# Mutating a nanobody against a DUF523 domain-containing protein

The target is a bacterial DUF523 domain-containing protein.

Target sequence: MRETVLVSACLLGLATRYDGKRLLEPRARDLLERYRVVPVCPEQLGGLPTPRPPAEILGGDGGAVLSGAARVINARGEDVTGAFLRGAEEVLRLARLLGARQAFLKAQSPSCGLHPLGVTAALLLREGLEVYEWA

Starting nanobody, numbered sequentially along the chain: QVQLQESGGGLVQPGGSLRLSCAASGFTIEYVAMYWVRQAPEKGLEWVSTIWKGGGGTYYKDSVKGRFTVSRDNAKNTLYLQMNSLKPEDAAQYYCARLSRSSGSFAYRGQGTQVTVSS

Predicted starting complex, target first:
């Protein structure tokens, strides 16, 4: 009956942020009332730990990472592009498995953000999902 | 235009201390991740330390953790690296840097400042 949607796990209060801290997002209760919510953390699904150094995309945006034109580098100078790509693909796989057509993703994330465009957000948009950016 | 200028290098004995400075102009260092990198003779650039944007913390290469402290003064638009307990392996040309989103490299860096550690 209720539509299944993907939601960045940190928006739901799970300790999946790069710094391991919890985010209180007051609107998350409204999602839980309206949808069957599946929490995802693309960076954890890609094999990265919590906590972890923060990262940013270099050489473009998330679309450029998908095409191989850009990389994801963390605050320790390590190339974590592979982990970001694996995580994005696992989120897409979940969306297809569960029939989810919408995702509510954390803003200002190199995986989940829209402005600038993150790796997971880019992949989901390319594959036809509706993606919404939440603080 | 983006400009970075390092200073504060010099000759010290093992165990000594130096404080490096990096004056920035053409952008506001508070809003970008700022890096210290170093280059020893016949070696590539080696990452040393990072201070993340927006209070996102500080990060260090394992070999300098506990000895080096990165900081910034947003009012002076200046990045610092406090280097304590210096070792011969820390001798290098030190650069402050920001990454270029278009090139994916440390394309924005100054001329560097030399740190020499000798007994």
């Amino acid at each position: 009956m209720r539509e299944t949607v993907l939601v960045s796990a940190c928006l739901l209060g799970l300790a999946t942020r790069y710094d391991g801290k919890r985010l209180l997002e007051p609107r998350a209760r409204d999602l839980l009332e309206r949808y069957r919510v599946v929490p995802v953390c693309p960076e954890q699904l890609g094999g990265l730990p919590t906590p972890r150094p923060p990262a940013e995309i270099l050489g473009g945006d998330g679309g450029a990472v998908l095409s191989g034109a850009a990389r994801v580098i963390n605050a320790r100078g390590e190339d974590v592009t592979g982990a970001f790509l694996r995580g994005a693909e696992e989120v897409l796989r979940l969306a297809r498995l569960l029939g989810a057509r919408q995702a509510f993703l954390k803003a200002q994330s190199p995986s989940c953000g829209l402005h600038p465009l993150g790796v997971t957000a880019a992949l989901l948009l390319r594959e036809g999902l509706e993606v919404y950016e939440w603080a | 235009q983006v400009q970075l200028q390092e200073s504060g290098g010099g000759l010290v004995q093992p165990g000594g201390s130096l404080r490096l400075s990096c004056a920035a102009s053409g952008f506001t260092i508070e809003y970008v991740a700022m890096y210290w990198v170093r280059q020893a003779p016949e070696k590539g650039l080696e990452w040393v330390s990072t201070i993340w944007k927006g209070g996102g913390g500080t990060y260090y290469k394992d070999s300098v953790k506990g000895r080096f402290t990165v900081s910034r003064d947003n009012a002076k638009n200046t990045l610092y690296l406090q280097m304590n307990s210096l070792k011969p392996e820390d001798a290098a040309q030190y650069y402050c840097a920001r990454l270029s989103r278009s090139s994916g490299s440390f394309a924005y860096r100054g001329q560097g400042t030399q740190v020499t550690v000798s007994s």

All structures and binding changes here are computed predictions, not measurements.

## G56W/L99Y/S103V

In the binder's CDR2 loop, G56 grazes target Y18, while in CDR3, L99 rests on target L58 and S103 has no steady partner. What happens when G56W/L99Y/S103V enlarges all three?

Predicted affinity falls, and the starting design stays. The mutant cannot be placed reliably on the target, so no contacts reveal which mutation is responsible.

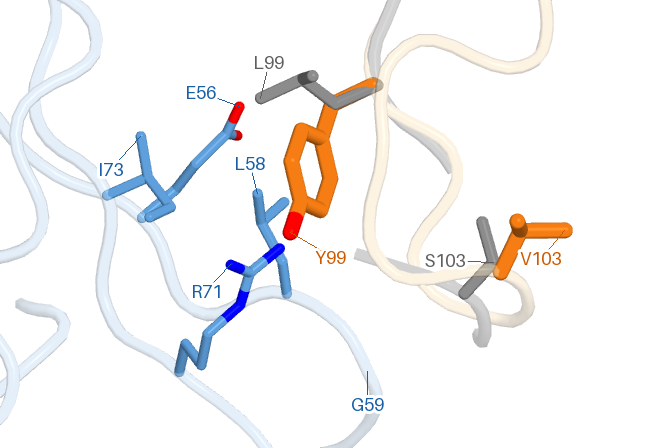
L99Y and S103V overlaid on the earlier pose near target L58 and R71, with old side chains gray, new ones orange and target residues blue. The close-ups each come from a single predicted structure, whose polar contacts are dashed; the text counts only contacts that most of the models share.

## Y59R/L99I/S102A

Binder Y59, in CDR2, lies against target P53, P54 and A75. In CDR3, L99 meets target L58 and S102 skims target G59. How does Y59R/L99I/S102A fare?

It is a poorer predicted binder than the start, with an uncertain binding mode. A flexible, charged arginine may suit the target's prolines less than a flat ring does, though the other mutations could also matter.

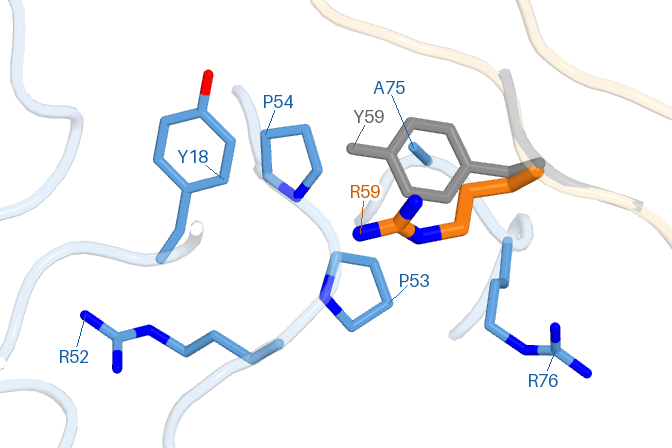
Y59R overlaid on the earlier pose beside target P53, P54 and A75.

## W52I/Y59F/L99R

W52 in the binder's CDR2 spans target P54, A55, E56 and A75. Binder Y59 shares that patch, and binder L99 touches target L58. What should we expect from W52I/Y59F/L99R?

The combination is expected to reduce affinity and is dropped. No dependable complex emerges; shrinking the broad tryptophan and putting a charge beside a leucine are both plausible costs.

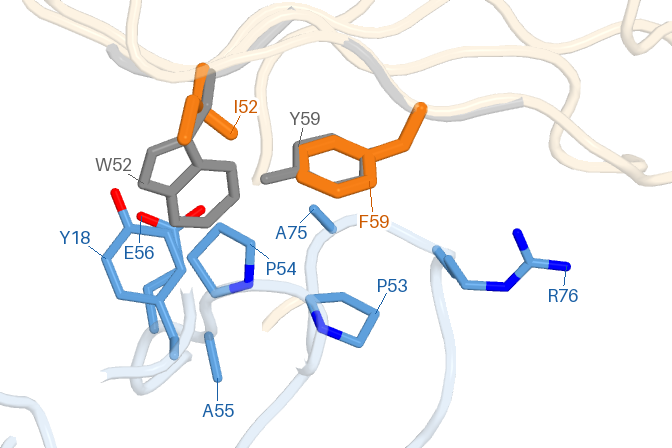
W52I and Y59F on the earlier pose, with target P54, A55, E56 and A75.

## W52Y

Suppose only W52Y is made, exchanging one aromatic side chain for another over target P54, A55, E56 and A75. Does the kind of ring matter?

Predicted affinity drops below that of the start, so tryptophan stays. The mutant has no convincing placement, but this single mutation suggests that the patch favors tryptophan's larger, two-ring surface.

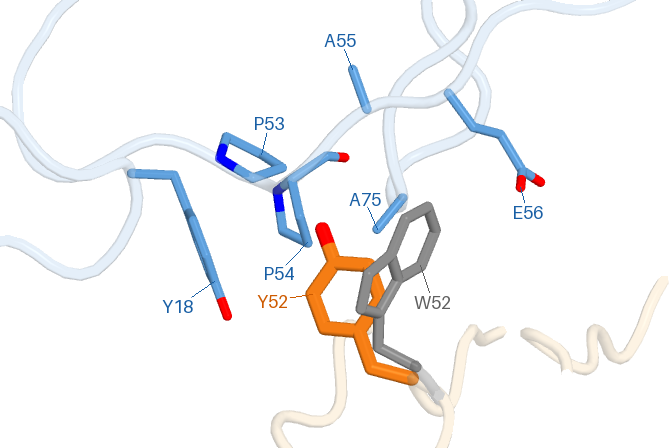
W52Y superimposed on the earlier pose near target P54, A55 and E56.

## Y35N/T50A

Binder Y35, in CDR1, hydrogen-bonds to target E56. T50, in CDR2, sits against target A75 and hydrogen-bonds to its backbone. Where do the shorter side chains of Y35N/T50A lead?

They are predicted to destabilize the complex, leaving the start as the best design so far. The new geometry is unresolved. Alanine lacks threonine's hydroxyl and asparagine lacks tyrosine's reach, so either bond may be lost.

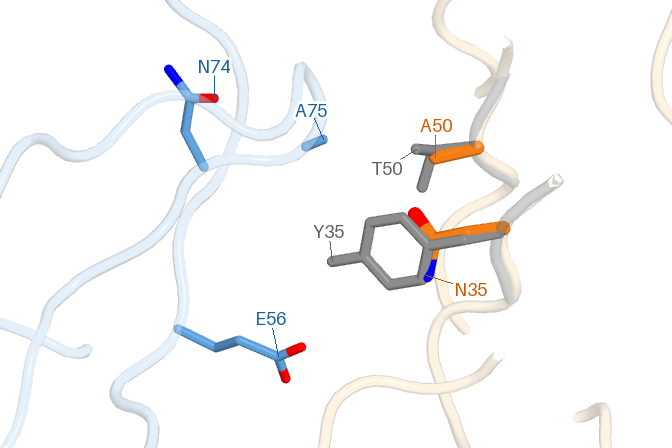
Y35N and T50A on the earlier pose, beside target E56, N74 and A75.

## Y35T/L99F/R101H

Binder Y35 bonds to target E56, binder L99 contacts target L58, and R101 in CDR3 makes a backbone-to-backbone hydrogen bond with target G59. What comes of Y35T/L99F/R101H?

Predicted affinity rises, and this becomes the best design so far. The nanobody shifts, bringing its F99 against target I73, N74 and A75. Binder T35 has no steady contact, H101 only brushes target L58, and binder G104 loses its backbone hydrogen bond to target R71. The phenyl ring's packing may outweigh those losses, but the three mutations cannot be credited separately.

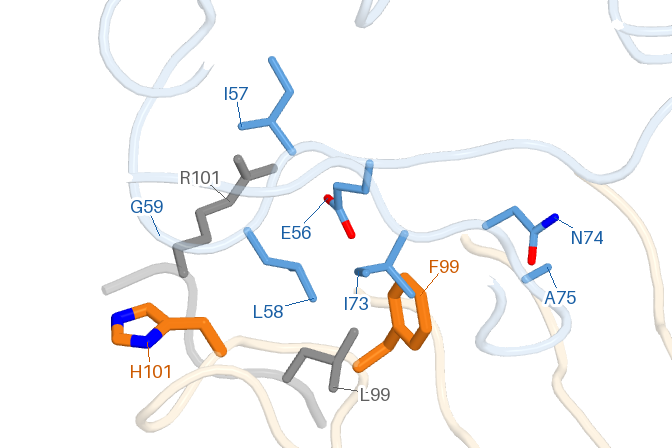
L99F and R101H with target L58, G59, I73, N74 and A75.

## T50V/W52Y/G56W

Within CDR2, T50 bonds to the backbone of target A75, W52 covers the patch around target P54, and G56 lightly touches target Y18 and P54. How does the complex respond to T50V/W52Y/G56W?

Predicted affinity falls steeply, and the mutant is discarded. Its position is uncertain, but valine removes a bonding hydroxyl, and W52Y is already unfavorable alone in the starting design.

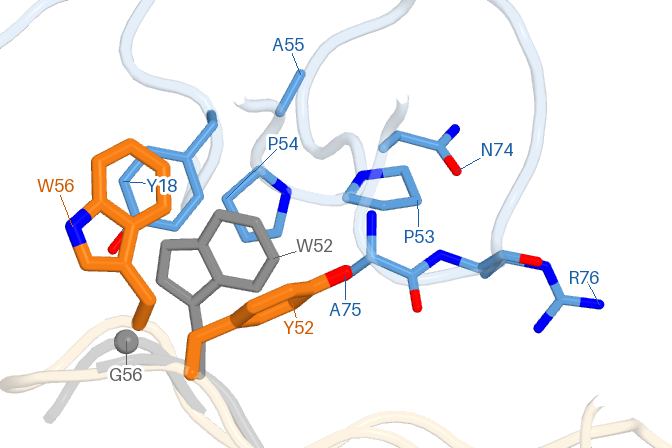
W52Y and G56W laid over the earlier pose near target Y18, P54 and A75.

## T50F/F99S

Binder T50 holds target A75, while binder F99 lies across target I73, N74 and A75. What if T50F/F99S adds a ring at one position and removes it at the other?

The result is a much poorer predicted binder and is not kept. With no trustworthy structure, we can only suspect crowding and a missing hydrogen bond at position 50, or lost nonpolar contact at 99.

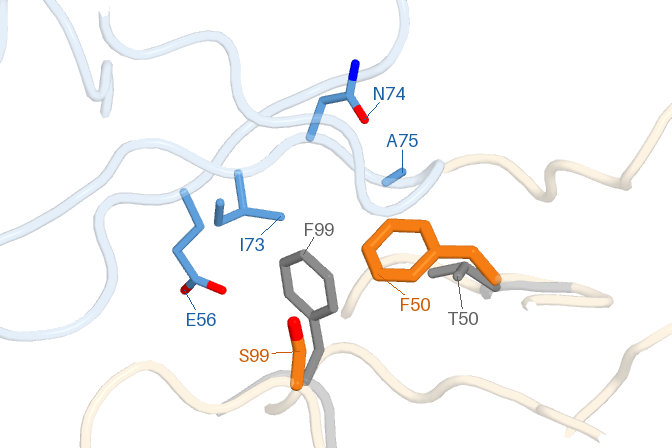
T50F and F99S on the earlier pose, with target I73, N74 and A75.

## K53H

K53 in the binder's CDR2 forms a salt bridge with target E56. What does K53H do in the design carrying Y35T/L99F/R101H?

It is expected to reduce affinity sharply, so lysine stays. No reliable binding mode is found. Histidine is shorter and mostly neutral, and this version of the interface may depend on lysine's reach or charge.

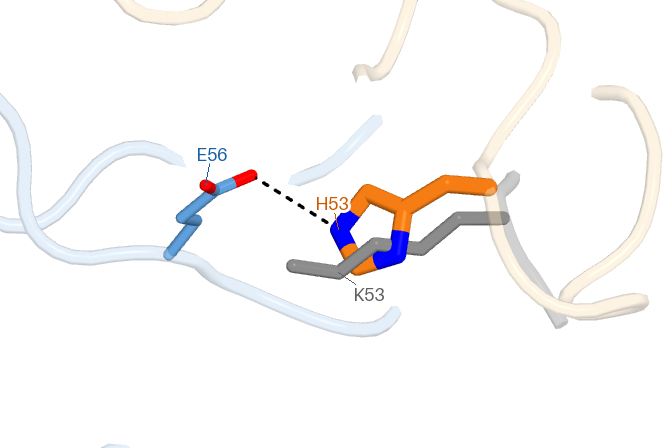
K53H beside target E56.

## T35Y/G57A

Neither T35 in CDR1 nor G57 in CDR2 touches the target consistently. What follows from T35Y/G57A, which restores the original tyrosine and adds a methyl group?

The pair is expected to enhance affinity greatly, and both mutations are carried forward. The nanobody shifts again. Its Y35 now hydrogen-bonds to the backbone of target N74 and leans on target G77, instead of meeting target E56. Binder W52 gains contact with target N74, and binder H101 gains packing and a backbone hydrogen bond with target R71. Meanwhile, framework Y60 and D62 lose their hydrogen bond and salt bridge to target R76, and binder F99 leaves target N74.

Since binder A57 still has no steady partner, tyrosine seems the likelier contributor, though alanine could influence loop shape.

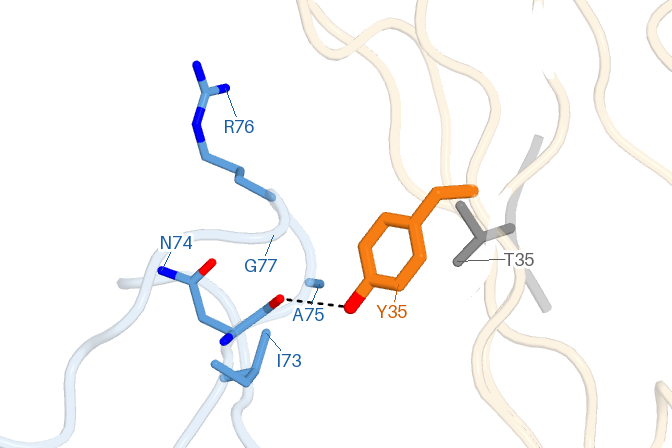
T35Y near target N74, A75, R76 and G77.

## A57S/F99K/S105D

Binder F99 now nestles against target L58 and I73, while A57 and the CDR3 residue S105 lack steady contacts. How do the more polar side chains of A57S/F99K/S105D fare?

They are predicted to destabilize the complex severely and are set aside. The mutant's placement is unclear, but a charged lysine is probably a poor match for two hydrocarbon side chains.

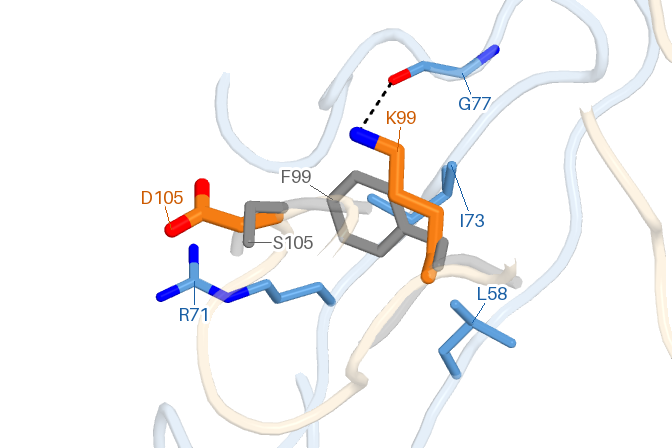
F99K and S105D with target L58, R71 and I73.

## H101D

Binder H101 touches target L58, G59 and R71, with a backbone hydrogen bond to the last. What happens when H101D brings a negative charge near that arginine?

Predicted affinity drops a long way, and histidine is retained. Aspartate keeps the backbone bond and the contacts with target L58 and G59, but no longer packs against target R71. The ring's fit against arginine may be worth more than an opposite charge, which forms no salt bridge here.

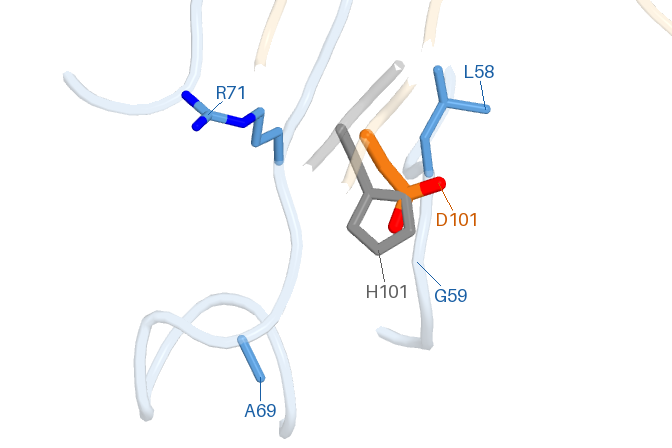
H101D among target L58, G59, A69 and R71.

## T50V/H101Y

Binder T50 bonds to the backbone of target A75, and binder H101 sits among target L58, G59 and R71. Does T50V/H101Y, with one hydroxyl removed and one ring enlarged, help or hurt?

This is a far poorer predicted binder than the best design so far. Without a credible pose, a lost bond at position 50 cannot be distinguished from excess bulk at 101.

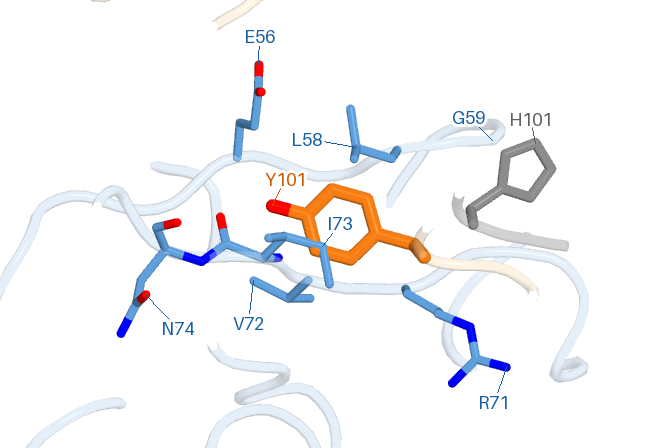
H101Y superimposed on the earlier pose near target L58, G59 and R71.

## Y35Q/S103Q

Binder Y35 engages target N74 and G77, whereas S103 in CDR3 just reaches target R71. What do two glutamines bring in Y35Q/S103Q?

Predicted affinity falls markedly, and neither is kept. Both lack steady contacts, and the nanobody moves. Binder Y60 regains its backbone bond to target R76, and target N74 touches binder F99 instead of W52. Binder H101 loses target G59 and its backbone bond to target R71. This partly reverses the rearrangement seen with T35Y/G57A, suggesting that tyrosine helps set the orientation.

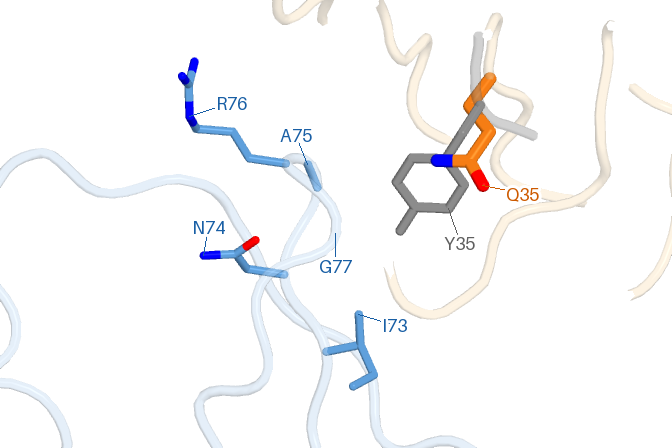
Y35Q beside target N74, A75 and G77.

## Y35R/F99M

Binder Y35 bonds to the backbone of target N74 and rests on target G77, while binder F99 covers target L58 and I73. What if Y35R/F99M replaces both rings with flexible chains?

The change is expected to reduce affinity, so the rings stay. Binder R35 keeps tyrosine's contacts and adds a bond to the backbone of target A75. Binder M99 touches target I73 and G77 but not L58, and binder H101 stops packing against target R71. The extra hydrogen bond apparently does not repay the lost packing.

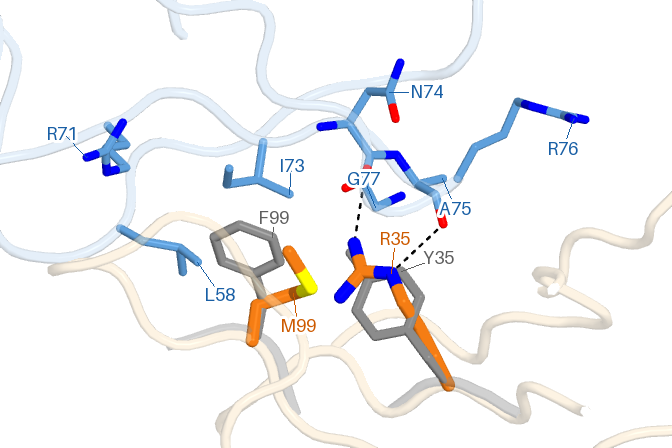
Y35R and F99M with target L58, I73, N74, A75 and G77.

## F99K/G104W

In CDR3, F99 contacts target L58 and I73, and G104 grazes target R71. How does F99K/G104W, removing one aromatic side chain and introducing another, turn out?

It is predicted to destabilize the complex strongly and is dropped. No clear arrangement emerges. Lysine again may mismatch the nonpolar patch, and replacing glycine could also strain the loop.

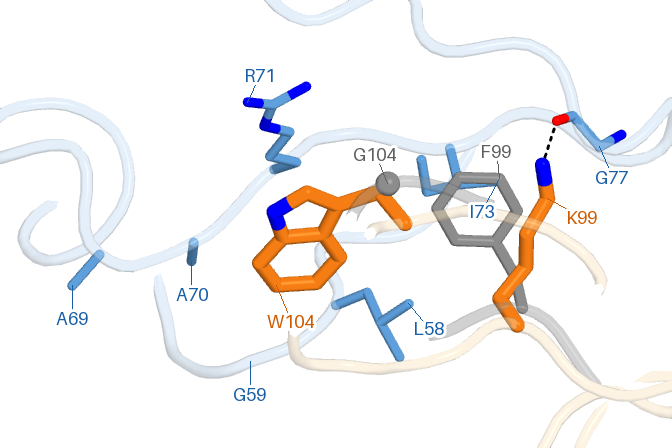
F99K and G104W near target L58, R71 and I73.

## K53H with Y35 and A57

Binder K53 still makes its salt bridge to target E56. What does K53H do now that the design includes T35Y/G57A?

The mutant is a better predicted binder and becomes the best design so far. Binder H53 hydrogen-bonds to target E56 in place of the salt bridge. The same mutation is strongly unfavorable in the earlier background, so the shifted orientation may now suit the shorter side chain. The contacts alone do not explain why it surpasses lysine.

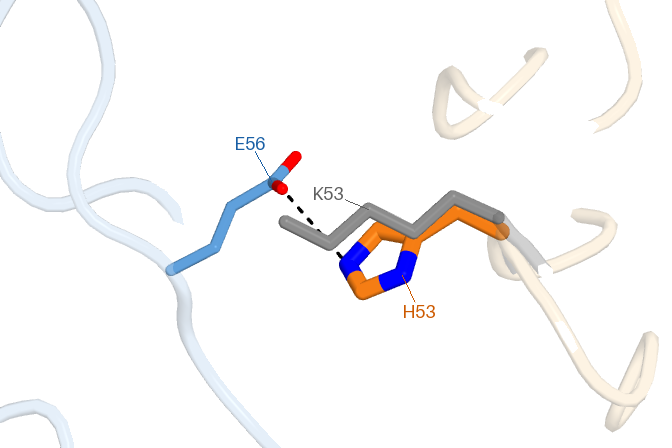
K53H next to target E56.

## T50L/S102D

Binder T50 touches target A75 and bonds to its backbone, while S102 in CDR3 skims target R71. What is the effect of T50L/S102D?

Predicted affinity falls substantially, and neither mutation is adopted. The bound geometry is uncertain. Leucine is larger than threonine and cannot make its side-chain hydrogen bond, a plausible cost, although the aspartate may contribute.

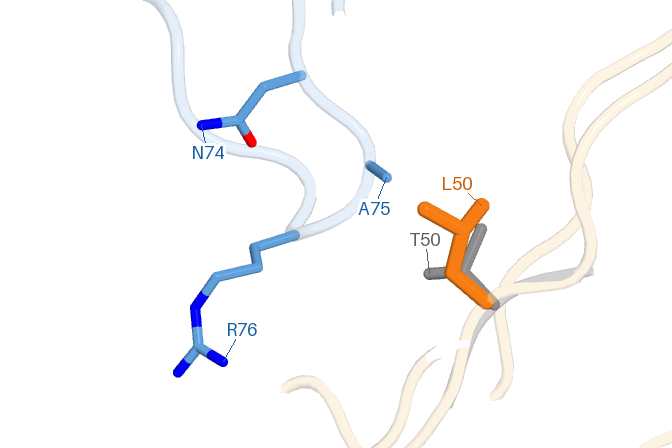
T50L on the earlier pose beside target N74, A75 and R76.

## Taking K53H/G57A/L99F/R101H together

The best design overall carries K53H/G57A/L99F/R101H, with position 35 back at its original tyrosine. It is a far better predicted binder than the start, and its interface is modelled with confidence.

Final sequence: QVQLQESGGGLVQPGGSLRLSCAASGFTIEYVAMYWVRQAPEKGLEWVSTIWHGGGATYYKDSVKGRFTVSRDNAKNTLYLQMNSLKPEDAAQYYCARFSHSSGSFAYRGQGTQVTVSS

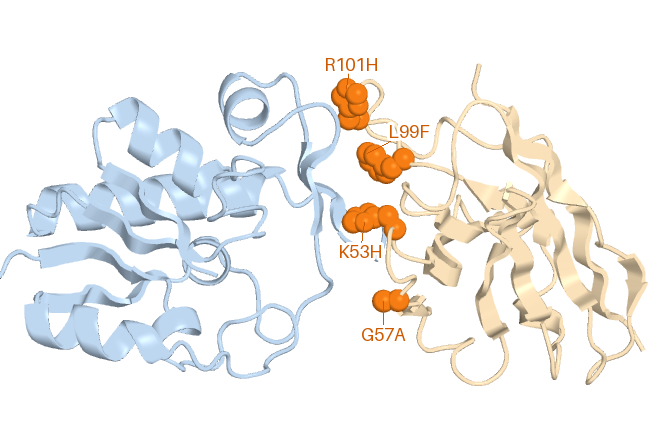
The whole final complex, with the target pale blue, the binder pale orange and side chains that differ from the start as orange spheres.

What, then, does this target want? The predictions favor rings laid over its strands and neighboring loops, supported by hydrogen bonds to its backbone. In CDR1, that means tyrosine at 35, reaching target N74 and G77. In CDR3, it means phenylalanine at 99 against target L58 and I73, and histidine at 101 against target L58, G59 and R71.

In CDR2, they favor a small hydroxyl-bearing threonine at 50 for the backbone of target A75, and a broad tryptophan at 52 across target P54, A55, E56, N74 and A75. Position 53 supplies a polar partner for target E56, with histidine preferred only once binder Y35 and A57 are present. Binder Y59, on target P54 and A75, and framework W47, on target R76, complete the interface, though neither is tested alone.

The predictions argue against shrinking binder W52 or putting aspartate at 101. Less directly, because the mutations come in groups, they also disfavor nonpolar replacements at 50, charged or small polar residues at 99, and tryptophan in place of the loop glycines at 56 and 104.